# Substitutions in a minibinder against a DUF7718 domain protein

The target is a DUF7718 domain-containing protein from Haloferacaceae: MRGEDSPRDYDREFTTPLEFRVRRRIGYSHDHGMVTRFVVQLEYRFDDGWREVVRFDHDPEGEQDHDVTVEGVHMDVYRDGEKIRSPEIFPPMPANDALTSAEEHLTQHGERYIKRFEEWHDIRRNR

The starting design is a 69-residue minibinder: NHLSPKIRRALQQQLANLQQELKQLKAAKAGVEAAAEAGDKEAQYELADLKFQIKFVKREIRRVKALLQ

Backbone model:
Amino acid sequence: MRGEDSPRDYDREFTTPLEFRVRRRIGYSHDHGMVTRFVVQLEYRFDDGWREVVRFDHDPEGEQDHDVTVEGVHMDVYRDGEKIRSPEIFPPMPANDALTSAEEHLTQHGERYIKRFEEWHDIRRNR
Amino acid sequence: NHLSPKIRRALQQQLANLQQELKQLKAAKAGVEAAAEAGDKEAQYELADLKFQIKFVKREIRRVKALLQ
């Protein structure tokens, strides 16, 4: 994702390099100690920029209307620049907990998602 | 596992930045605690935000340290 509409829109942003061509981006906004919006995603670098691998988000007032407190915590899965599915990973929960759960999920499973993404795109890793 | 020298340096810098931010957040939290306990609503609001940010930054520090192992 080129991020032209994301980094400026969150109160806090963290971009953490994880390995060659792989990073994790976290953004969140908050009010009175409550998370109002967030994104947690893995990204993969291509020649033309970073692309989404998987994405969790909470944006109840956004166009997509993703509200983890009602709809549960969904992980958008990307292939060829398109969202191909969005399985529910966790049931509905408060947004603060959803942010934490998404972060922990990617800590536990992110390597598997990256390997799958690389296989889908015929990417050879130098490991 | 192995990290490239470039990735390791970036993570070490991020860890140092997070540790400095945690120190600043803790100082700010200490600066508003008395007013918040006395009922100042702005201080109570700020305290809640600082507590959340401290918890978040502590988790990020743990994660970055794990990556550097």

The site spans target strands carrying Arg12, Phe14 to Glu19, Arg24, Ile26, Tyr28 and His30, a loop at His32 and Gly33, and a helical face from Asn96 to Thr107. The binder's first helix lies along the target stretch from Arg12 to Glu19, while its second reaches across the loop, strands and helix.

All structures and outcomes here come from computation, and none from experiment. Each candidate makes one substitution in the incumbent, the best design so far, and replaces it only if predicted to bind better.

## Tyr45 to Ile

Say we change Tyr45 to Ile in the binder. Gain, loss, or no real change in binding? No real change is predicted. Both side chains rest against target His32 from the second helix, so this loop contact does not seem to need an aromatic ring.

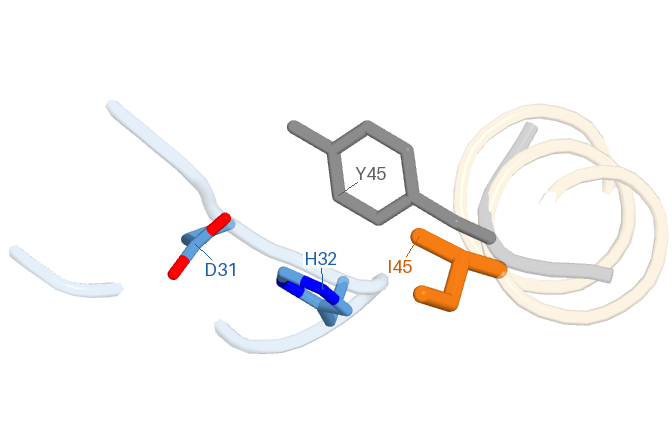
Tyr45 to Ile near target Asp31 and His32, with the old side chain gray, the new one orange and target residues blue. Here and below, any dashes link polar atoms that lie close in one sampled model; a bond that most other predictions lack is treated as absent in the text.

## Ala48 to Ile

How would you characterise the effect of Ala48 to Ile? Neutral: predicted binding is about the same. Alanine grazes target His32 and Gly33, while the larger isoleucine settles against Gly33. Farther along the second helix, binder Arg63 gains packing on target Thr107 and binder Leu67 leaves target Leu18, with no net benefit.

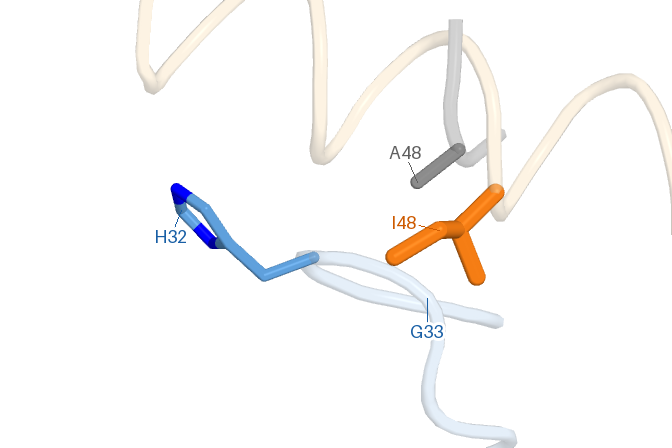
Ala48 to Ile beside target His32 and Gly33.

## Glu60 to Met

Does Glu60 to Met make a weaker or stronger partner for the target? Much stronger, the prediction says, and this candidate becomes the incumbent.

On the second helix, glutamate forms a salt bridge with target Arg24 but sits close to the like charge of target Glu103. Methionine instead packs against target Phe14, Ile26 and Glu103. Other contacts appear too, including binder Phe56 with target Thr100 and binder Val57 with target Phe14. Removing an acid from a partly hydrophobic spot beside another acid probably outweighs the lost salt bridge.

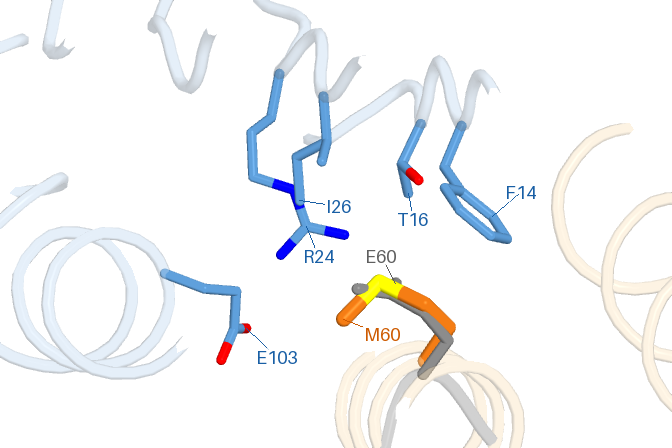
Glu60 to Met among target Phe14, Thr16, Arg24, Ile26 and Glu103.

## Leu11 to Phe

Suppose we introduce Leu11 to Phe. Gain, loss, or no real change? A large predicted loss, so leucine stays. From the first helix, leucine lies against target Pro17. With phenylalanine, the binder cannot be placed reliably, leaving no new contacts to interpret. The rigid ring may be too bulky here.

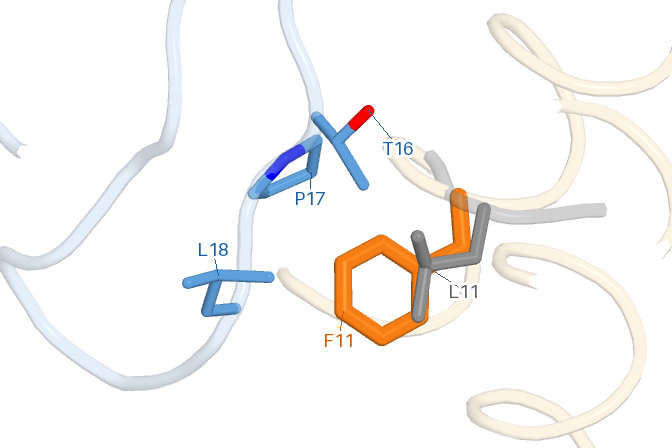
Leu11 to Phe near target Thr16, Pro17 and Leu18.

## Leu67 to Ser

What is the effect of Leu67 to Ser? Unfavourable: modelled binding suffers. Near the end of the second helix, leucine meets target Leu18, whereas the small, polar serine finds no lasting partner. Giving up hydrophobic surface here plausibly accounts for the decline.

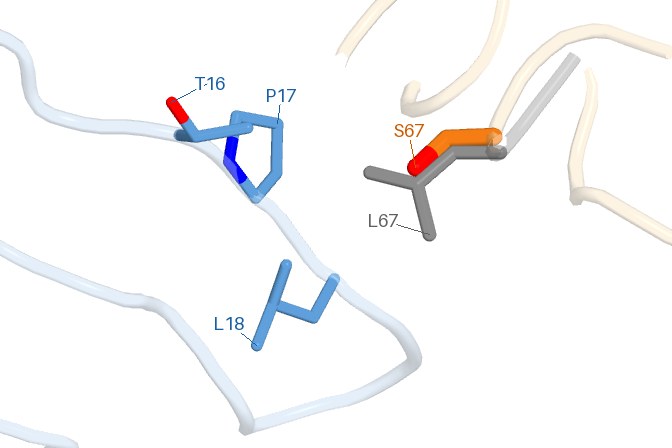
Leu67 to Ser near target Thr16, Pro17 and Leu18.

## Arg63 to Lys

Is the Arg63 to Lys candidate a weaker or stronger partner? Far weaker, as computed. Both second-helix side chains form a salt bridge with target Glu103 and a hydrogen bond with target Thr107, and lysine adds a bridge to target Glu104.

Packing against Thr107 disappears, as do the contacts of binder Phe56 with target Thr100 and binder Leu67 with target Leu18. These losses may contribute, but they do not clearly explain so large a drop.

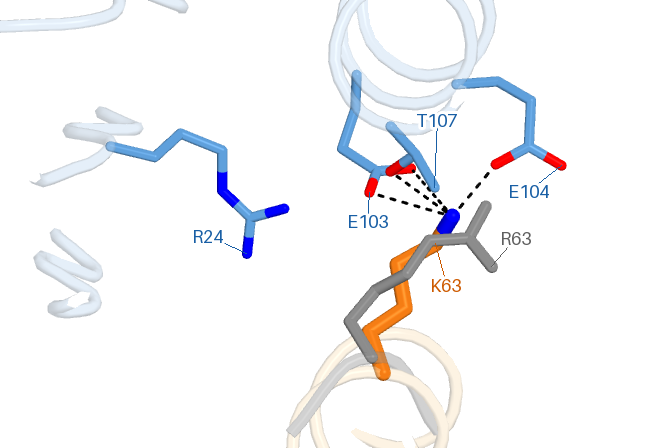
Arg63 to Lys among target Arg24, Glu103, Glu104 and Thr107.

## Phe52 to Ile

Say we build in Phe52 to Ile. Does binding rise, fall or hold? It is predicted to hold, and phenylalanine stays. The ring reaches from the second helix to target Tyr28, Val35, Asn96 and Leu99, while isoleucine meets target Gly33 and Met34. One patch of packing may compensate for the other.

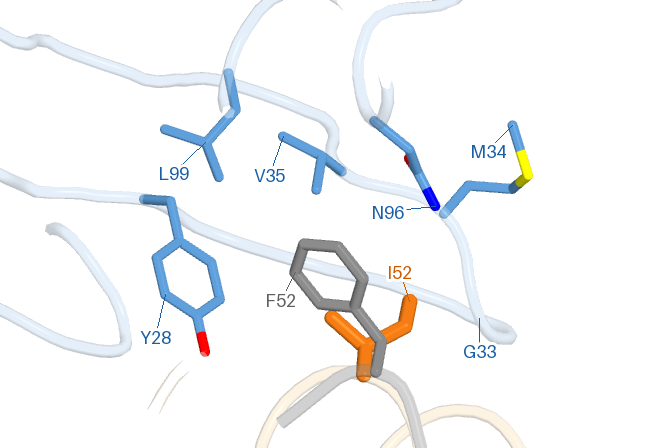
Phe52 to Ile with target Tyr28, Gly33, Met34, Val35, Asn96 and Leu99.

## Gln14 to His

How does Gln14 to His affect binding? Unfavourably: predicted binding weakens. On the first helix, glutamine hydrogen-bonds to the backbone of target Thr15 and to target Thr16, against which it also packs. Histidine does all the same things, so the contacts leave this result unexplained.

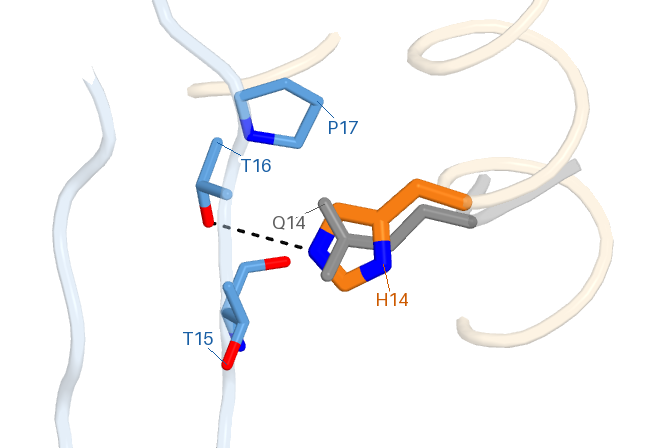
Gln14 to His beside target Thr15, Thr16 and Pro17.

## Ala48 to Val

Does Ala48 to Val give a weaker or stronger partner? Apparently neither, in the model. Alanine skims target His32 and Gly33, and valine only brushes Gly33. Neighbouring binder Asp49 loses its contacts with target His32 at no evident cost. As with isoleucine, extra bulk brings no advantage.

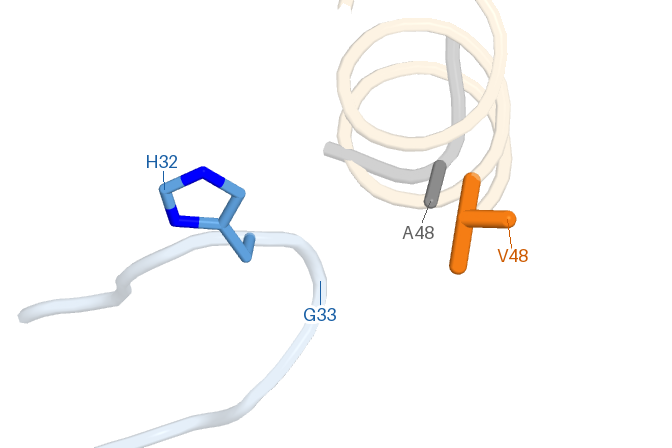
Ala48 to Val beside target His32 and Gly33.

## Leu11 to His

Say we change Leu11 to His. Gain, loss, or no real change? A large loss is expected. Histidine keeps leucine's contact with target Pro17 and adds a hydrogen bond to its backbone. However, binder Gln14 no longer packs against target Thr16, and binder Leu67 parts from target Leu18. Both rings tried here fare badly, suggesting that leucine's aliphatic shape helps seat the binder.

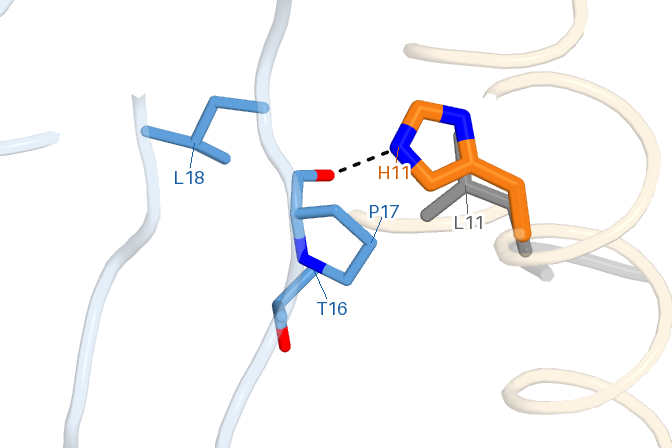
Leu11 to His near target Thr16, Pro17 and Leu18.

## Gln14 to Lys

How would you characterise Gln14 to Lys? Unfavourable: computed binding suffers. Lysine retains the hydrogen bond to the backbone of target Thr15, but neither bonds to nor packs against target Thr16. It may be bringing a charge to the strand without a partner to offset it.

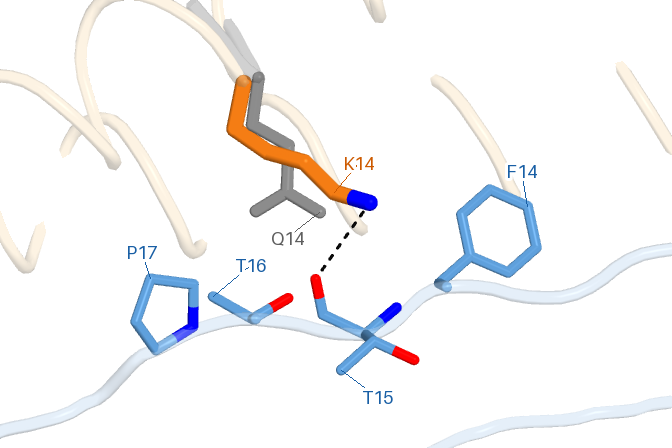
Gln14 to Lys along target Phe14, Thr15, Thr16 and Pro17.

## Tyr45 to Ala

Is the Tyr45 to Ala candidate weaker or stronger? Neither, by prediction. Even alanine's methyl group touches target His32, so most of the tyrosine appears dispensable.

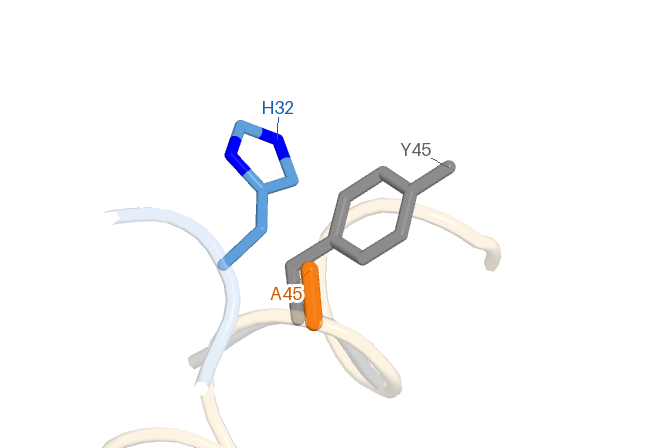
Tyr45 to Ala beside target His32.

## Gln14 to Met

Suppose we engineer Gln14 to Met. Gain, loss, or no real change? A predicted gain, and Met14 joins Met60 in the incumbent.

Methionine gives up glutamine's hydrogen bonds and lies against target Thr15 and Thr16. Threonine offers a methyl group as well as a hydroxyl, and exposed hydrogen bonds must compete with water. Given the results for histidine and lysine, flexible nonpolar packing seems to suit this strand better than polar contacts do.

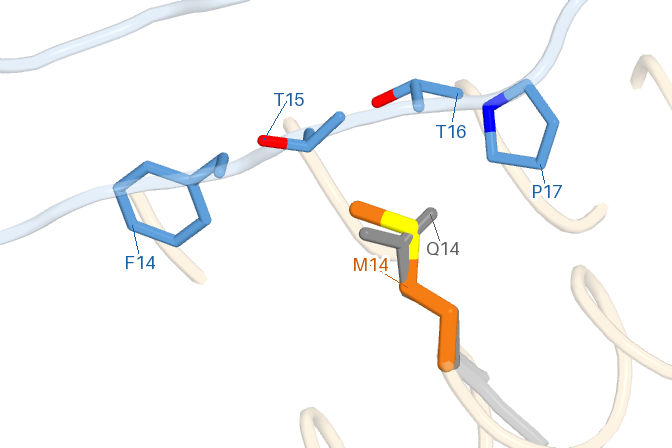
Gln14 to Met along target Phe14, Thr15, Thr16 and Pro17.

## Val57 to Gln

What is the effect of Val57 to Gln? Favourable: modelled binding improves, and Gln57 is carried forward with both methionines. On the second helix, valine rests against target Phe14, whereas the longer glutamine hydrogen-bonds to target Arg12. Binder Leu18, Phe56 and Met60 still cover that phenylalanine, so the amide probably adds a polar contact at little cost in packing.

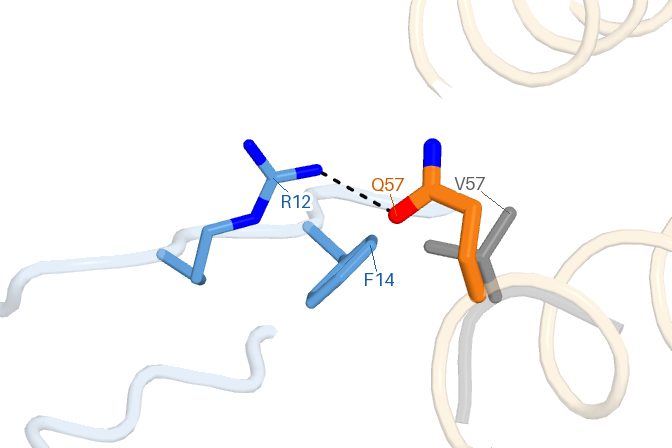
Val57 to Gln near target Arg12 and Phe14.

## Arg63 to Phe

Does Arg63 to Phe make a weaker or stronger partner? Neither, as modelled, so arginine remains. It engages target Glu103 and Thr107 but lies near the positive charge of target Arg24. Phenylalanine instead leans on target Thr16, Leu18 and Arg24, and nearby binder contacts shift.

New packing and relief from repulsion may balance the lost polar bonds. The salt bridge thus appears replaceable, even though lysine, which keeps it, fares poorly.

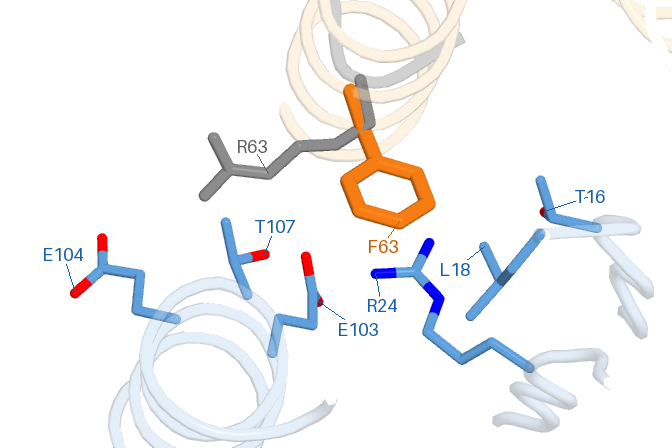
Arg63 to Phe among target Thr16, Leu18, Arg24, Glu103, Glu104 and Thr107.

## Met60 to Val

Say we shorten Met60 to Val. Gain, loss, or no real change? No real change is computed, and methionine stays. Valine keeps the contact with target Phe14 but no longer reaches target Ile26 or Glu103. This suggests that the earlier gain owes more to replacing glutamate with something nonpolar than to methionine's length.

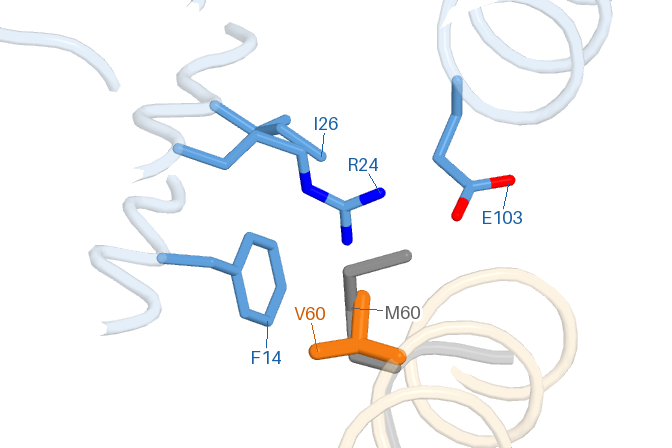
Met60 to Val among target Phe14, Arg24, Ile26 and Glu103.

## Glu21 to Thr

How does Glu21 to Thr affect binding? Neutrally: predicted binding is essentially unaltered. Glutamate on the first helix forms a salt bridge with target Arg12, which threonine scarcely reaches. The bridge seems to add little, perhaps because water solvates both charges well.

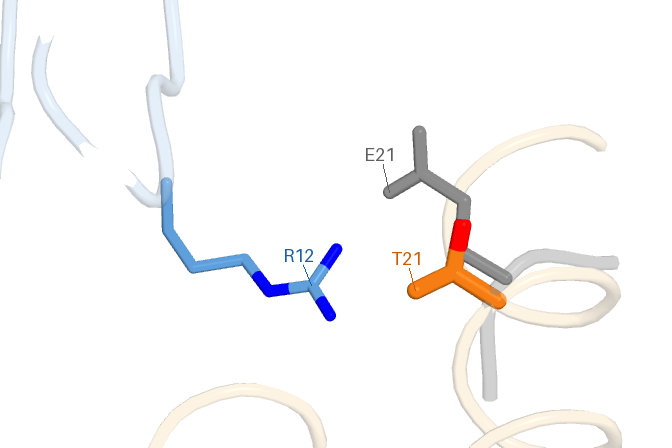
Glu21 to Thr near target Arg12.

## Tyr45 to Thr

Is the Tyr45 to Thr candidate a weaker or stronger partner? Neither, the prediction suggests. Threonine preserves the packing against target His32 and adds a hydrogen bond to it, while binder Phe56 loses touch with target Thr100. This position again seems tolerant, and the incumbent stands.

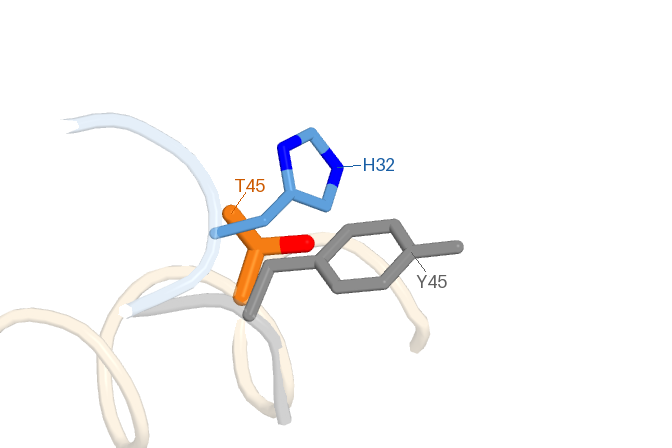
Tyr45 to Thr beside target His32.

## What the target wants from a binder

The best design combines Glu60 to Met, Gln14 to Met and Val57 to Gln. It is predicted to bind far better than the starting design, with a confidently modelled interface.

Its sequence is: NHLSPKIRRALQQMLANLQQELKQLKAAKAGVEAAAEAGDKEAQYELADLKFQIKFQKRMIRRVKALLQ

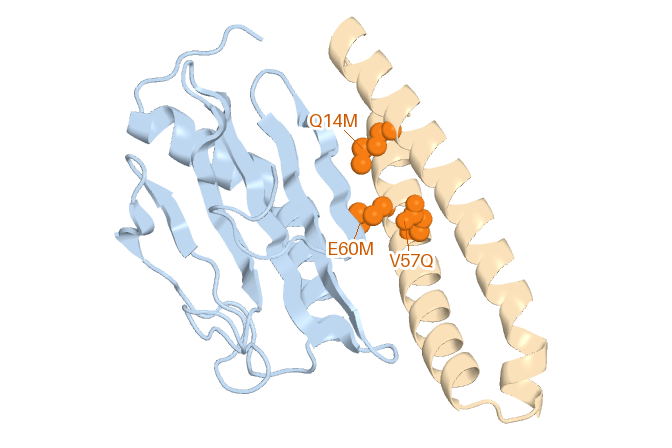
The final complex, with the target pale blue, the binder pale orange and the substituted Met14, Gln57 and Met60 side chains as orange spheres.

The predictions favour a nonpolar residue at binder position 60, either methionine or valine, facing target Phe14. Along the target strand from Thr15 to Leu18, they favour methionine at binder position 14 and leucines at 11 and 67. At 57, they prefer a glutamine that reaches target Arg12. Position 63 accepts arginine directed at the target helix or phenylalanine directed at the strands.

Binder Phe56 sits among the target's hydrophobic side chains and binder Asp49 hydrogen-bonds to target His30 and the adjoining loop, though neither is tested by substitution. Binder positions 21, 45, 48 and 52 tolerate the replacements tried.

The predictions argue against glutamate at binder position 60, rings at 11, histidine or lysine at 14, serine at 67 and lysine at 63. Overall, they favour well-fitted nonpolar packing along the strands more consistently than added hydrogen bonds or salt bridges.